Nanobody designs against the XerD recombinase

The target, from the Eubacteriales integrase/recombinase XerD: MQELKLLTENYLSYCLYRKNLNPKTIKAYSIDLNQFINFMEYSRYEINKGGVSNYLTHIHKIFKPKTIKRKIACLKAFFNYLE

The starting nanobody, numbered sequentially: QVQLVESGGGLVQAGGSLRLSCAASGNLTKPYVMGWYRQTPGSQRELVATIKRNIGTGAGNTNYVDSVKGRFTISGDNAKNTVYLQMSSLKPEDTAVYYCNLVQVRSSEMSLYRYWGQGTQVTVSS

Structure prediction before any mutation:
């Protein structure tokens, strides 16, 4: 997970300086990505189809639909950036 | 499948320099992240530096942990799937086994595939 934390910092810097996203959006992305990374570290799930499905199940239990949609969109954008 | 071959470790006096190399082979047509980790006996592997590779134009993003900033430089050869760790101003606390790491991302599945080298010993004498 150490590499993902660094890659998150790269992604947020890219969003700020190259995409010129506002700081409120950057802060929201940071929250969403850190929650994902912390969940995967705590649970010790592999970052694969099954492990991510467990994260999706987790957030569906505790967040409202609008927040879930935002978190999923953020994850997709992050993984697209990494690919 | 990806295979990693490390080289360049050895014994060096404090204040000296070493250059580590890691050559990657296999299916590397999409972007990937390479990096260096190090491990001392009785401790977990710690990240040292990362570089994003195969991102089209421009240099890949690099990252360093604070303890090596200004002393270590990670770089890549665009013509080869090889990364280097240039280590300068070496200190006895830099003594460790250094491991090369490669991560591929498959965004459609939100998946990471990780590969490790066998490690190369770096020893810095006082």
């Amino acid at each position: 997970m150490q590499e993902l934390k660094l890659l998150t910092e790269n992604y947020l810097s890219y969003c700020l300086y190259r995409k010129n996203l506002n700081p409120k959006t950057i802060k929201a992305y940071s929250i969403d990505l850190n929650q994902f990374i912390n969940f995967m570290e705590y649970s010790r799930y592999e970052i694969n189809k099954g492990g991510v499905s467990n994260y999706l199940t987790h957030i569906h239990k505790i967040f409202k639909p609008k927040t879930i949609k935002r978190k999923i969109a953020c994850l997709k954008a992050f993984f697209n950036y990494l690919e | 499948q990806v295979q990693l071959v490390e080289s360049g470790g050895g014994l060096v006096q404090a204040g000296g320099s070493l250059r580590l190399s890691c050559a990657a082979s296999g299916n590397l047509t999409k972007p990937y992240v390479m990096g260096w980790y190090r491990q001392t006996p009785g401790s977990q592997r710690e990240l040292v530096a990362t570089i994003k590779r195969n991102i089209g134009t421009g240099a890949g993003n690099t990252n360093y942990v604070d303890s090596v900033k200004g002393r270590f430089t990670i770089s890549g050869d665009n013509a080869k799937n090889t990364v280097y760790l240039q280590m300068s101003s070496l200190k006895p606390e830099d003594t460790a086994v250094y491991y090369c790491n490669l991560v591929q991302v498959r965004s459609s599945e939100m998946s990471l595939y990780r590969y490790w080298g066998q490690g190369t010993q770096v020893t810095v004498s006082s």

The site was mostly helical, with hydrophobic target residues (Leu4, Leu7, Phe79, Leu82) among polar ones (Glu3, Asn10, Arg18, Glu83). All structures and binding effects here were computed and would need testing at the bench. Swaps always refer to the binder, and each design was compared with the best so far, the working design.

1. K30Y, V105W and R106H replaced a lysine salt-bridged to target Glu83, a valine against target Phe79, Leu82 and Glu83, and an arginine grazing Glu83. Predicted affinity fell far below that of the starting nanobody. No reliable pose emerged, perhaps because tryptophan crowded the site while tyrosine gave up the charge pair.

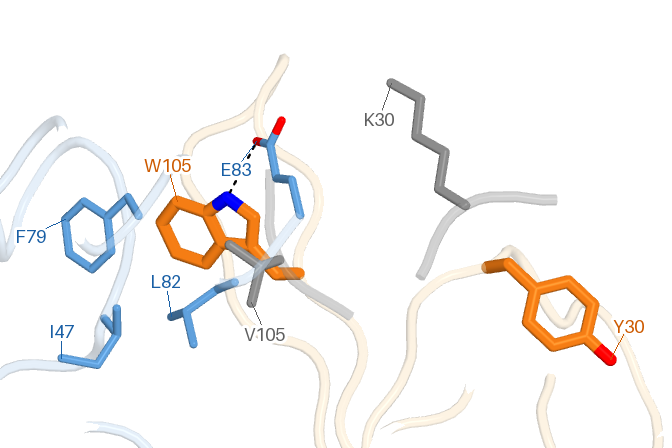
V105W and K30Y near target Phe79, Leu82 and Glu83, with old side chains gray, new ones orange and target residues blue. These views use one predicted model apiece and draw its polar contacts as dashes; the text follows the consensus of the predictions, so the two can differ.

2. K52N and E109R changed peripheral residues, while M110L replaced a methionine lying against target Val52, Leu75, Lys76 and Phe79. Engagement likely faded sharply. The complex could not be modelled reliably; branched leucine may have lacked methionine's reach and flexibility.

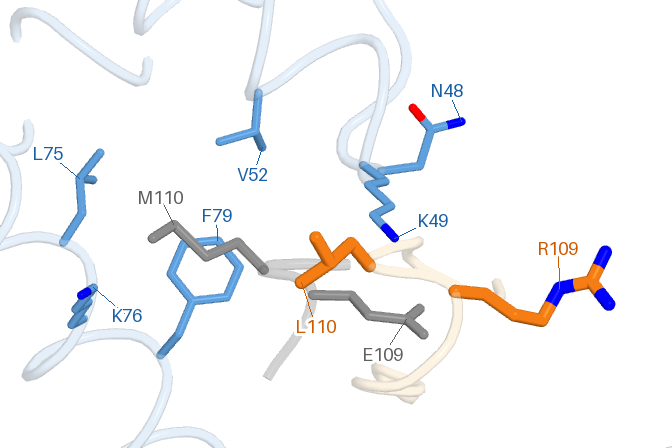
M110L and E109R, overlaid on the earlier pose, near target Asn48, Val52 and Phe79.

3. K30R, S107A and L112F altered the lysine paired with target Glu83, a serine hydrogen-bonded to target Asn80 and Glu83, and a leucine against target Leu4 and Ile47. Predicted binding went up, making this the working design. The pose shifted: Arg30 bonded to Glu83's backbone, Ala107 fitted against Phe79, Asn80 and Glu83, and Phe112 additionally reached Phe79. Better hydrophobic filling may have outweighed losses elsewhere, including binder Tyr37's bond to target Glu3.

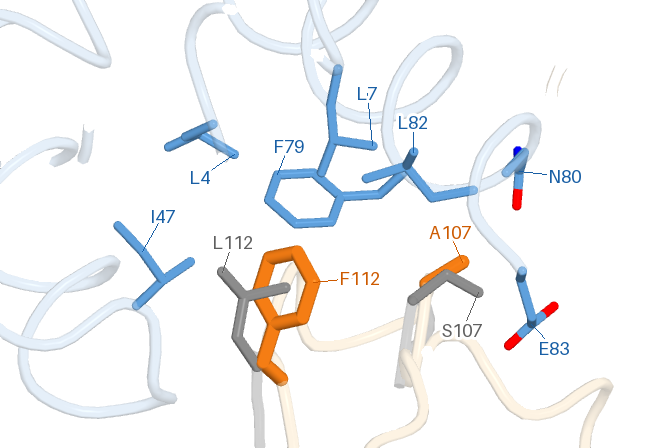
S107A and L112F among target Leu4, Ile47, Phe79 and Glu83.

4. Y32I, A107I and S108D replaced a tyrosine touching target Leu7 and hydrogen-bonded to Glu3, the alanine beside target Phe79, and a serine without steady contacts. The model showed a large affinity loss and no dependable pose. Losing the tyrosine's bond or crowding position 107 could explain it.

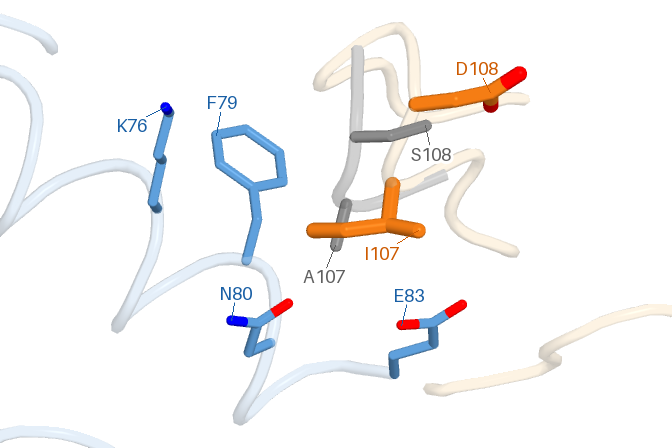
A107I and S108D near target Phe79, Asn80 and Glu83.

5. R53D, I55T and T57A changed CDR2, where arginine bonded to target Leu82's backbone, isoleucine touched target Leu7 and Tyr81, and threonine met target Asn10. Engagement likely weakened greatly. No trustworthy pose was found, possibly because the loop lost several supports at once.

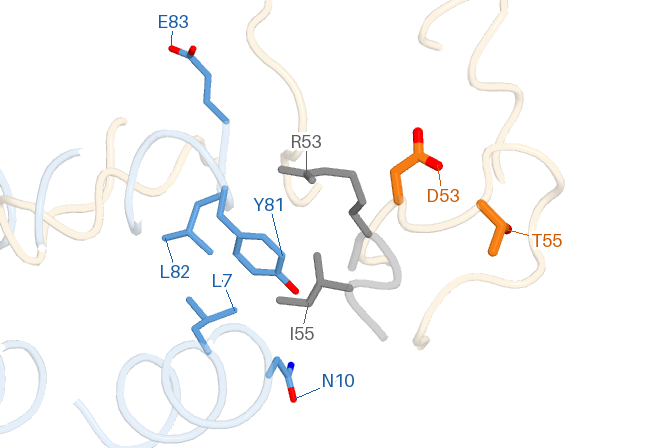
I55T and R53D, overlaid on the earlier pose, near target Leu7, Tyr81 and Leu82.

6. P31V replaced a proline that now lacked steady contact, and V105A trimmed the valine against target Phe79, Leu82 and Glu83. The predicted call was stronger binding, and both swaps were carried forward. Val31 settled against target Tyr81 and Leu82, and both it and Arg30 formed backbone hydrogen bonds with Leu82. Unlike proline, valine has a backbone NH to donate, which may have helped. Ala105 still touched Phe79 and Leu82.

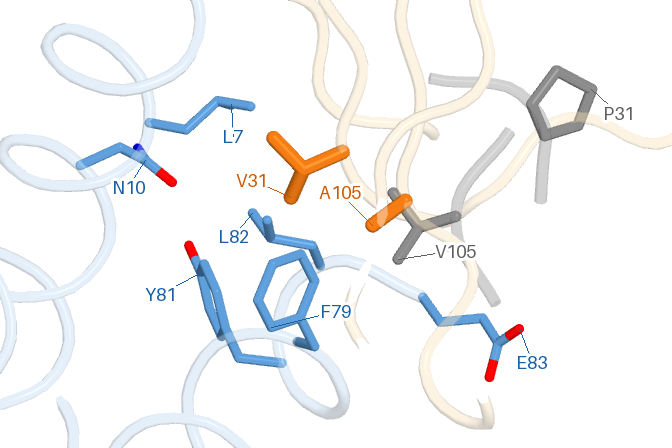
V105A and P31V near target Phe79, Tyr81 and Leu82.

7. R30I and V31W replaced the residues bonded to the target's Tyr81–Glu83 backbone, and N54Y changed an asparagine brushing target Asn10 and Tyr81. Modelled affinity dropped steeply. Ile30 only skimmed the target, Trp31 lay against target Leu7 and Leu82, and Tyr54 found no steady partner. The loss of CDR1's backbone bonds probably mattered.

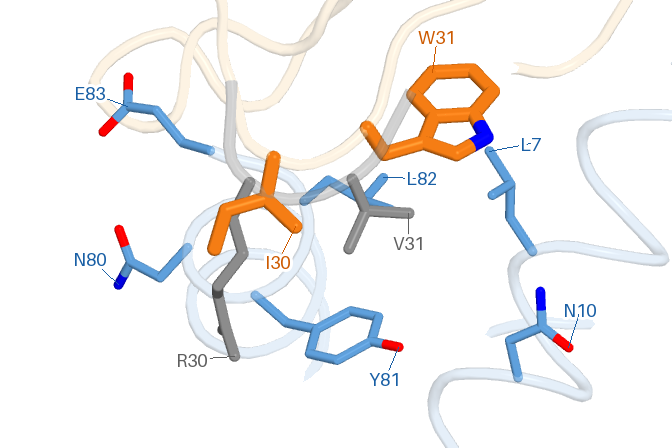
V31W and R30I near target Leu7, Tyr81 and Leu82.

8. T29V, R30W and A107N replaced a threonine touching target Glu83, the backbone-binding arginine, and the alanine against target Phe79, Asn80 and Glu83. Engagement likely fell away badly, with no credible pose. Tryptophan may have disrupted CDR1's bonding, or asparagine may have been too large.

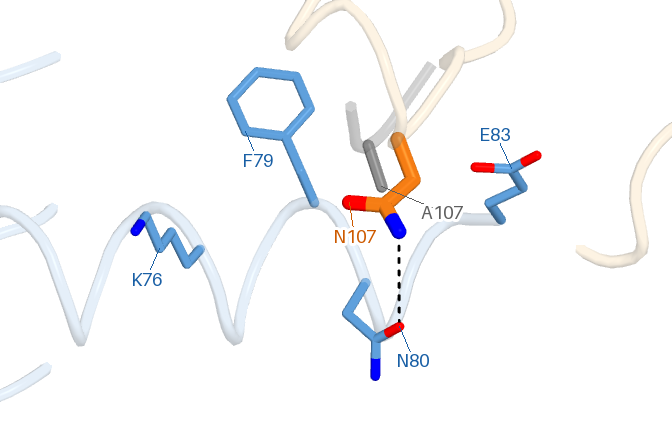
A107N beside target Phe79, Asn80 and Glu83.

9. T29A, V31I and F112Y altered the threonine at target Glu83, the valine at target Tyr81 and Leu82, and the phenylalanine now surrounded by target Leu4, Leu7, Ile47, Phe79 and Leu82. Predicted binding was far down. The pose was unresolved, but burying a hydroxyl among hydrophobic side chains would plausibly be costly.

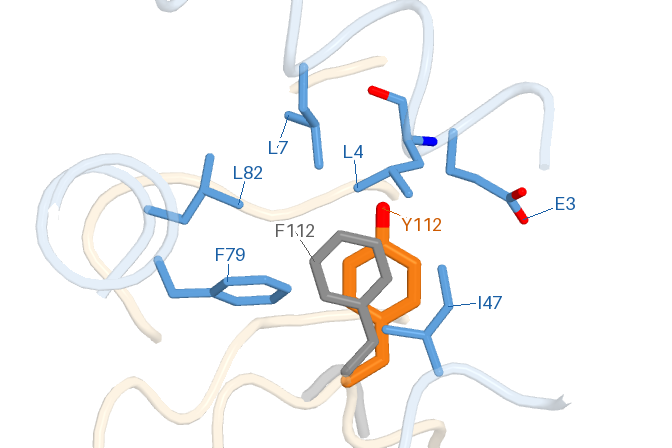
F112Y among target Leu4, Leu7, Ile47, Phe79 and Leu82.

10. K52V, N54H and T57E replaced a lysine against target Asn10, the asparagine brushing Asn10 and Tyr81, and a threonine by now without steady contact. The model showed a large affinity gain, and this became the working design. Binder Val52 touched target Leu6 as well as Asn10, Glu57 formed a salt bridge with target Arg18, and His54 stayed peripheral. The hydrophobic contact and charge pair were plausible contributors, though neither was tested alone.

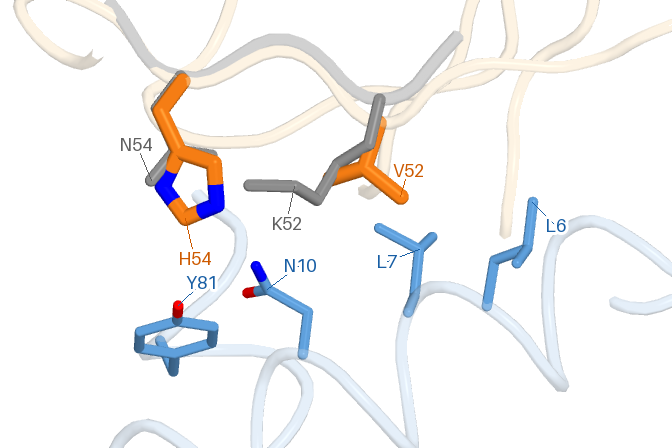
K52V and N54H near target Leu6, Asn10 and Tyr81.

11. T29S shortened the threonine at target Glu83, while R53M and I55K changed residues no longer in steady contact. Engagement likely held steady, so the working design stayed. Ser29 only grazed the target, and Met53 and Lys55 found no lasting partners, suggesting these positions contributed little in this pose.

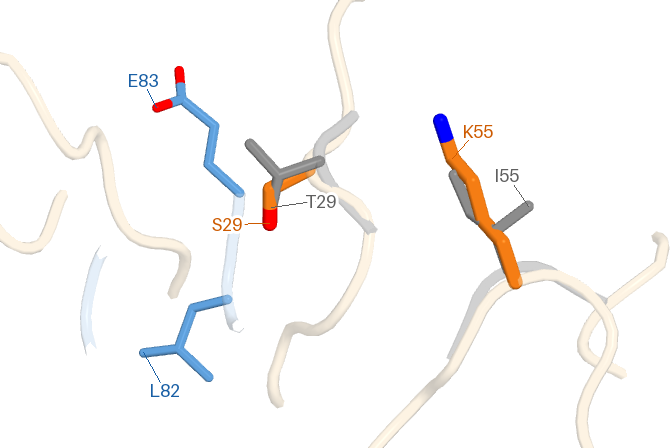
T29S and I55K with target Leu82 and Glu83.

12. T29G, E109G and S111T changed that same threonine, a glutamate skimming target Lys49, and a serine against target Asn48. Predicted binding was flat, and the swaps were not kept. Thr111 preserved the Asn48 contact and both glycines touched only lightly, so the side chains removed were probably dispensable.

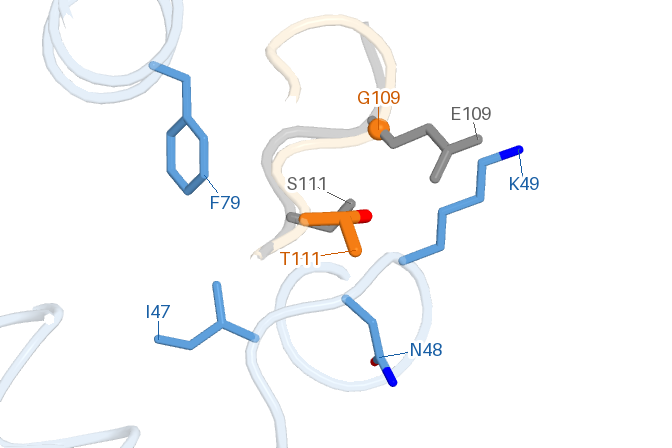
S111T and E109G near target Asn48 and Lys49.

13. A107R, M110E and S111M replaced the alanine beside target Glu83, the methionine against target Val52, Leu75, Lys76 and Phe79, and the serine at target Asn48. Computed affinity fell heavily. Arg107 gained a salt bridge to Glu83 and Met111 reached Val52 and Phe79, but Glu110 left the patch. A charge probably suited that largely hydrophobic surface poorly.

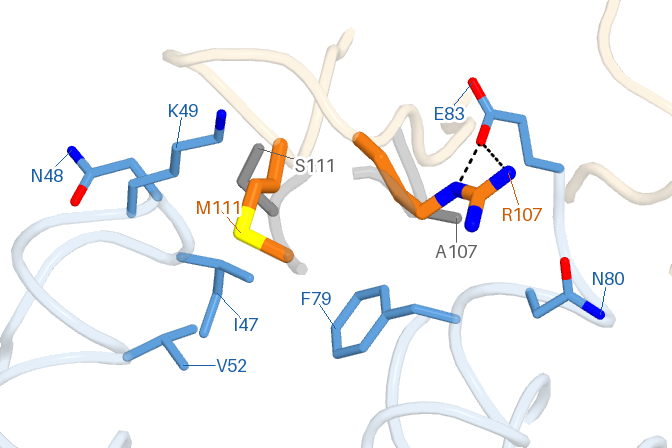
S111M and A107R near target Asn48, Val52, Phe79 and Glu83.

14. N101H and R106N changed residues in light contact, the first with target Glu3 and the second with Phe79 and Glu83. Engagement likely remained level, leaving the working design in place. His101 hydrogen-bonded to Glu3 and Asn106 stayed marginal, while Phe112 lost contact with target Leu82, so small gains and losses may have cancelled.

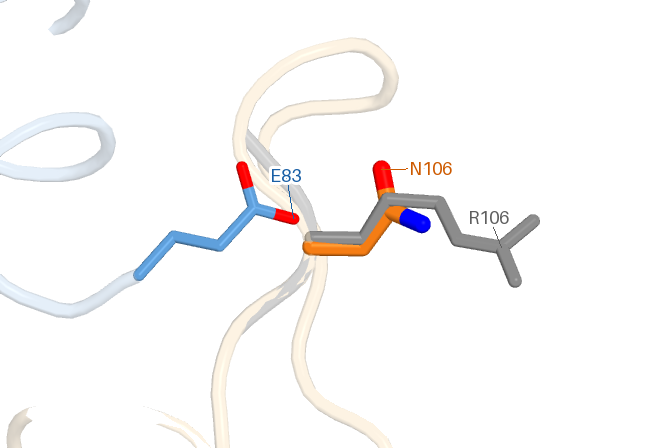
R106N beside target Glu83.

15. T29P and V52I replaced the threonine at target Glu83 and the valine against target Leu6 and Asn10. The predicted call was weaker binding. Both new residues kept those contacts, but Arg30 lost its backbone bond to target Leu82, perhaps because the neighbouring proline constrained the loop.

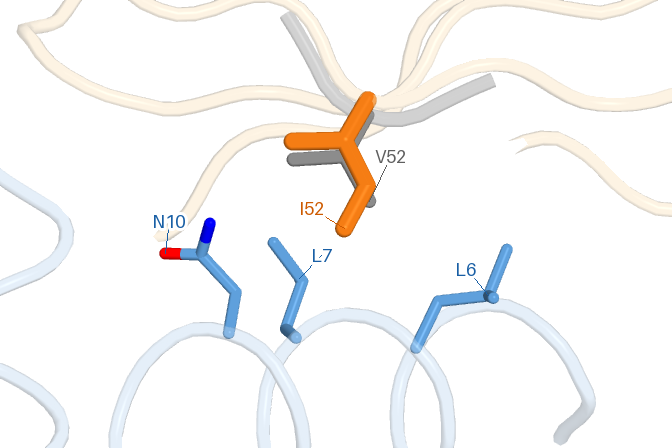
V52I near target Leu6, Leu7 and Asn10.

16. R30T, A105L and S111Y replaced the arginine bonded to target Tyr81 and Leu82, the alanine against target Phe79 and Leu82, and the serine at target Asn48. Predicted affinity ended far below the working design's. Thr30 bonded to target Glu83 instead, while Leu105 and Tyr111 kept the old partners. Shifted CDR1 bonding and extra bulk were both possible causes.

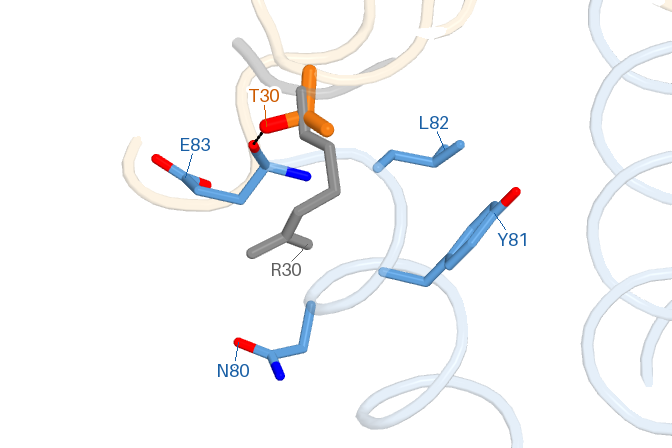
R30T near target Tyr81, Leu82 and Glu83.

Design 10 was the best overall and was predicted to bind far better than the start, with a confidently modelled interface. It carried K30R, P31V, K52V, N54H, T57E, V105A, S107A and L112F.

Its sequence: QVQLVESGGGLVQAGGSLRLSCAASGNLTRVYVMGWYRQTPGSQRELVATIVRHIGEGAGNTNYVDSVKGRFTISGDNAKNTVYLQMSSLKPEDTAVYYCNLVQARASEMSFYRYWGQGTQVTVSS

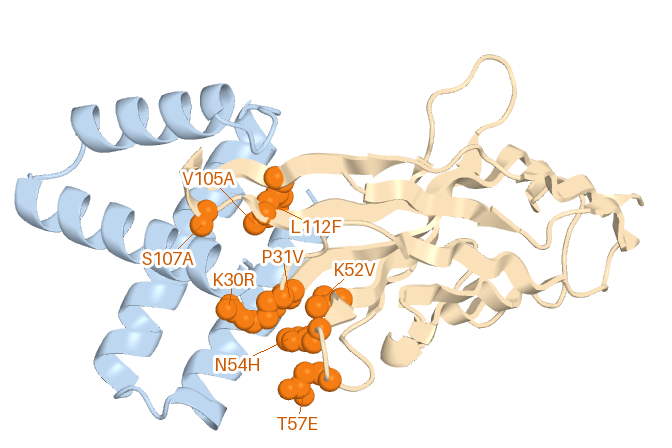
The final complex, with the target pale blue, the binder pale orange and changed side chains as orange spheres.

Since swaps came in groups, preferences at single positions remained inferences. The predictions favored a hydrophobic CDR3: Phe112 among target Leu4, Leu7, Ile47, Phe79 and Leu82, flexible Met110 against target Val52, Leu75 and Phe79, and small alanines at 105 and 107. Around it, they favored Arg30 and Val31 bonding to the target's Tyr81–Leu82 backbone, binder Val52 against target Leu6, and salt bridges from Glu57 to target Arg18 and from Arg114 to target Glu3.

Binder positions 53, 55, 106 and 109 looked tolerant in the final pose. The predictions argued against bulk at 105, 107 and 111, charge at 110, a hydroxyl at 112, and CDR1 swaps that disturbed its backbone bonds.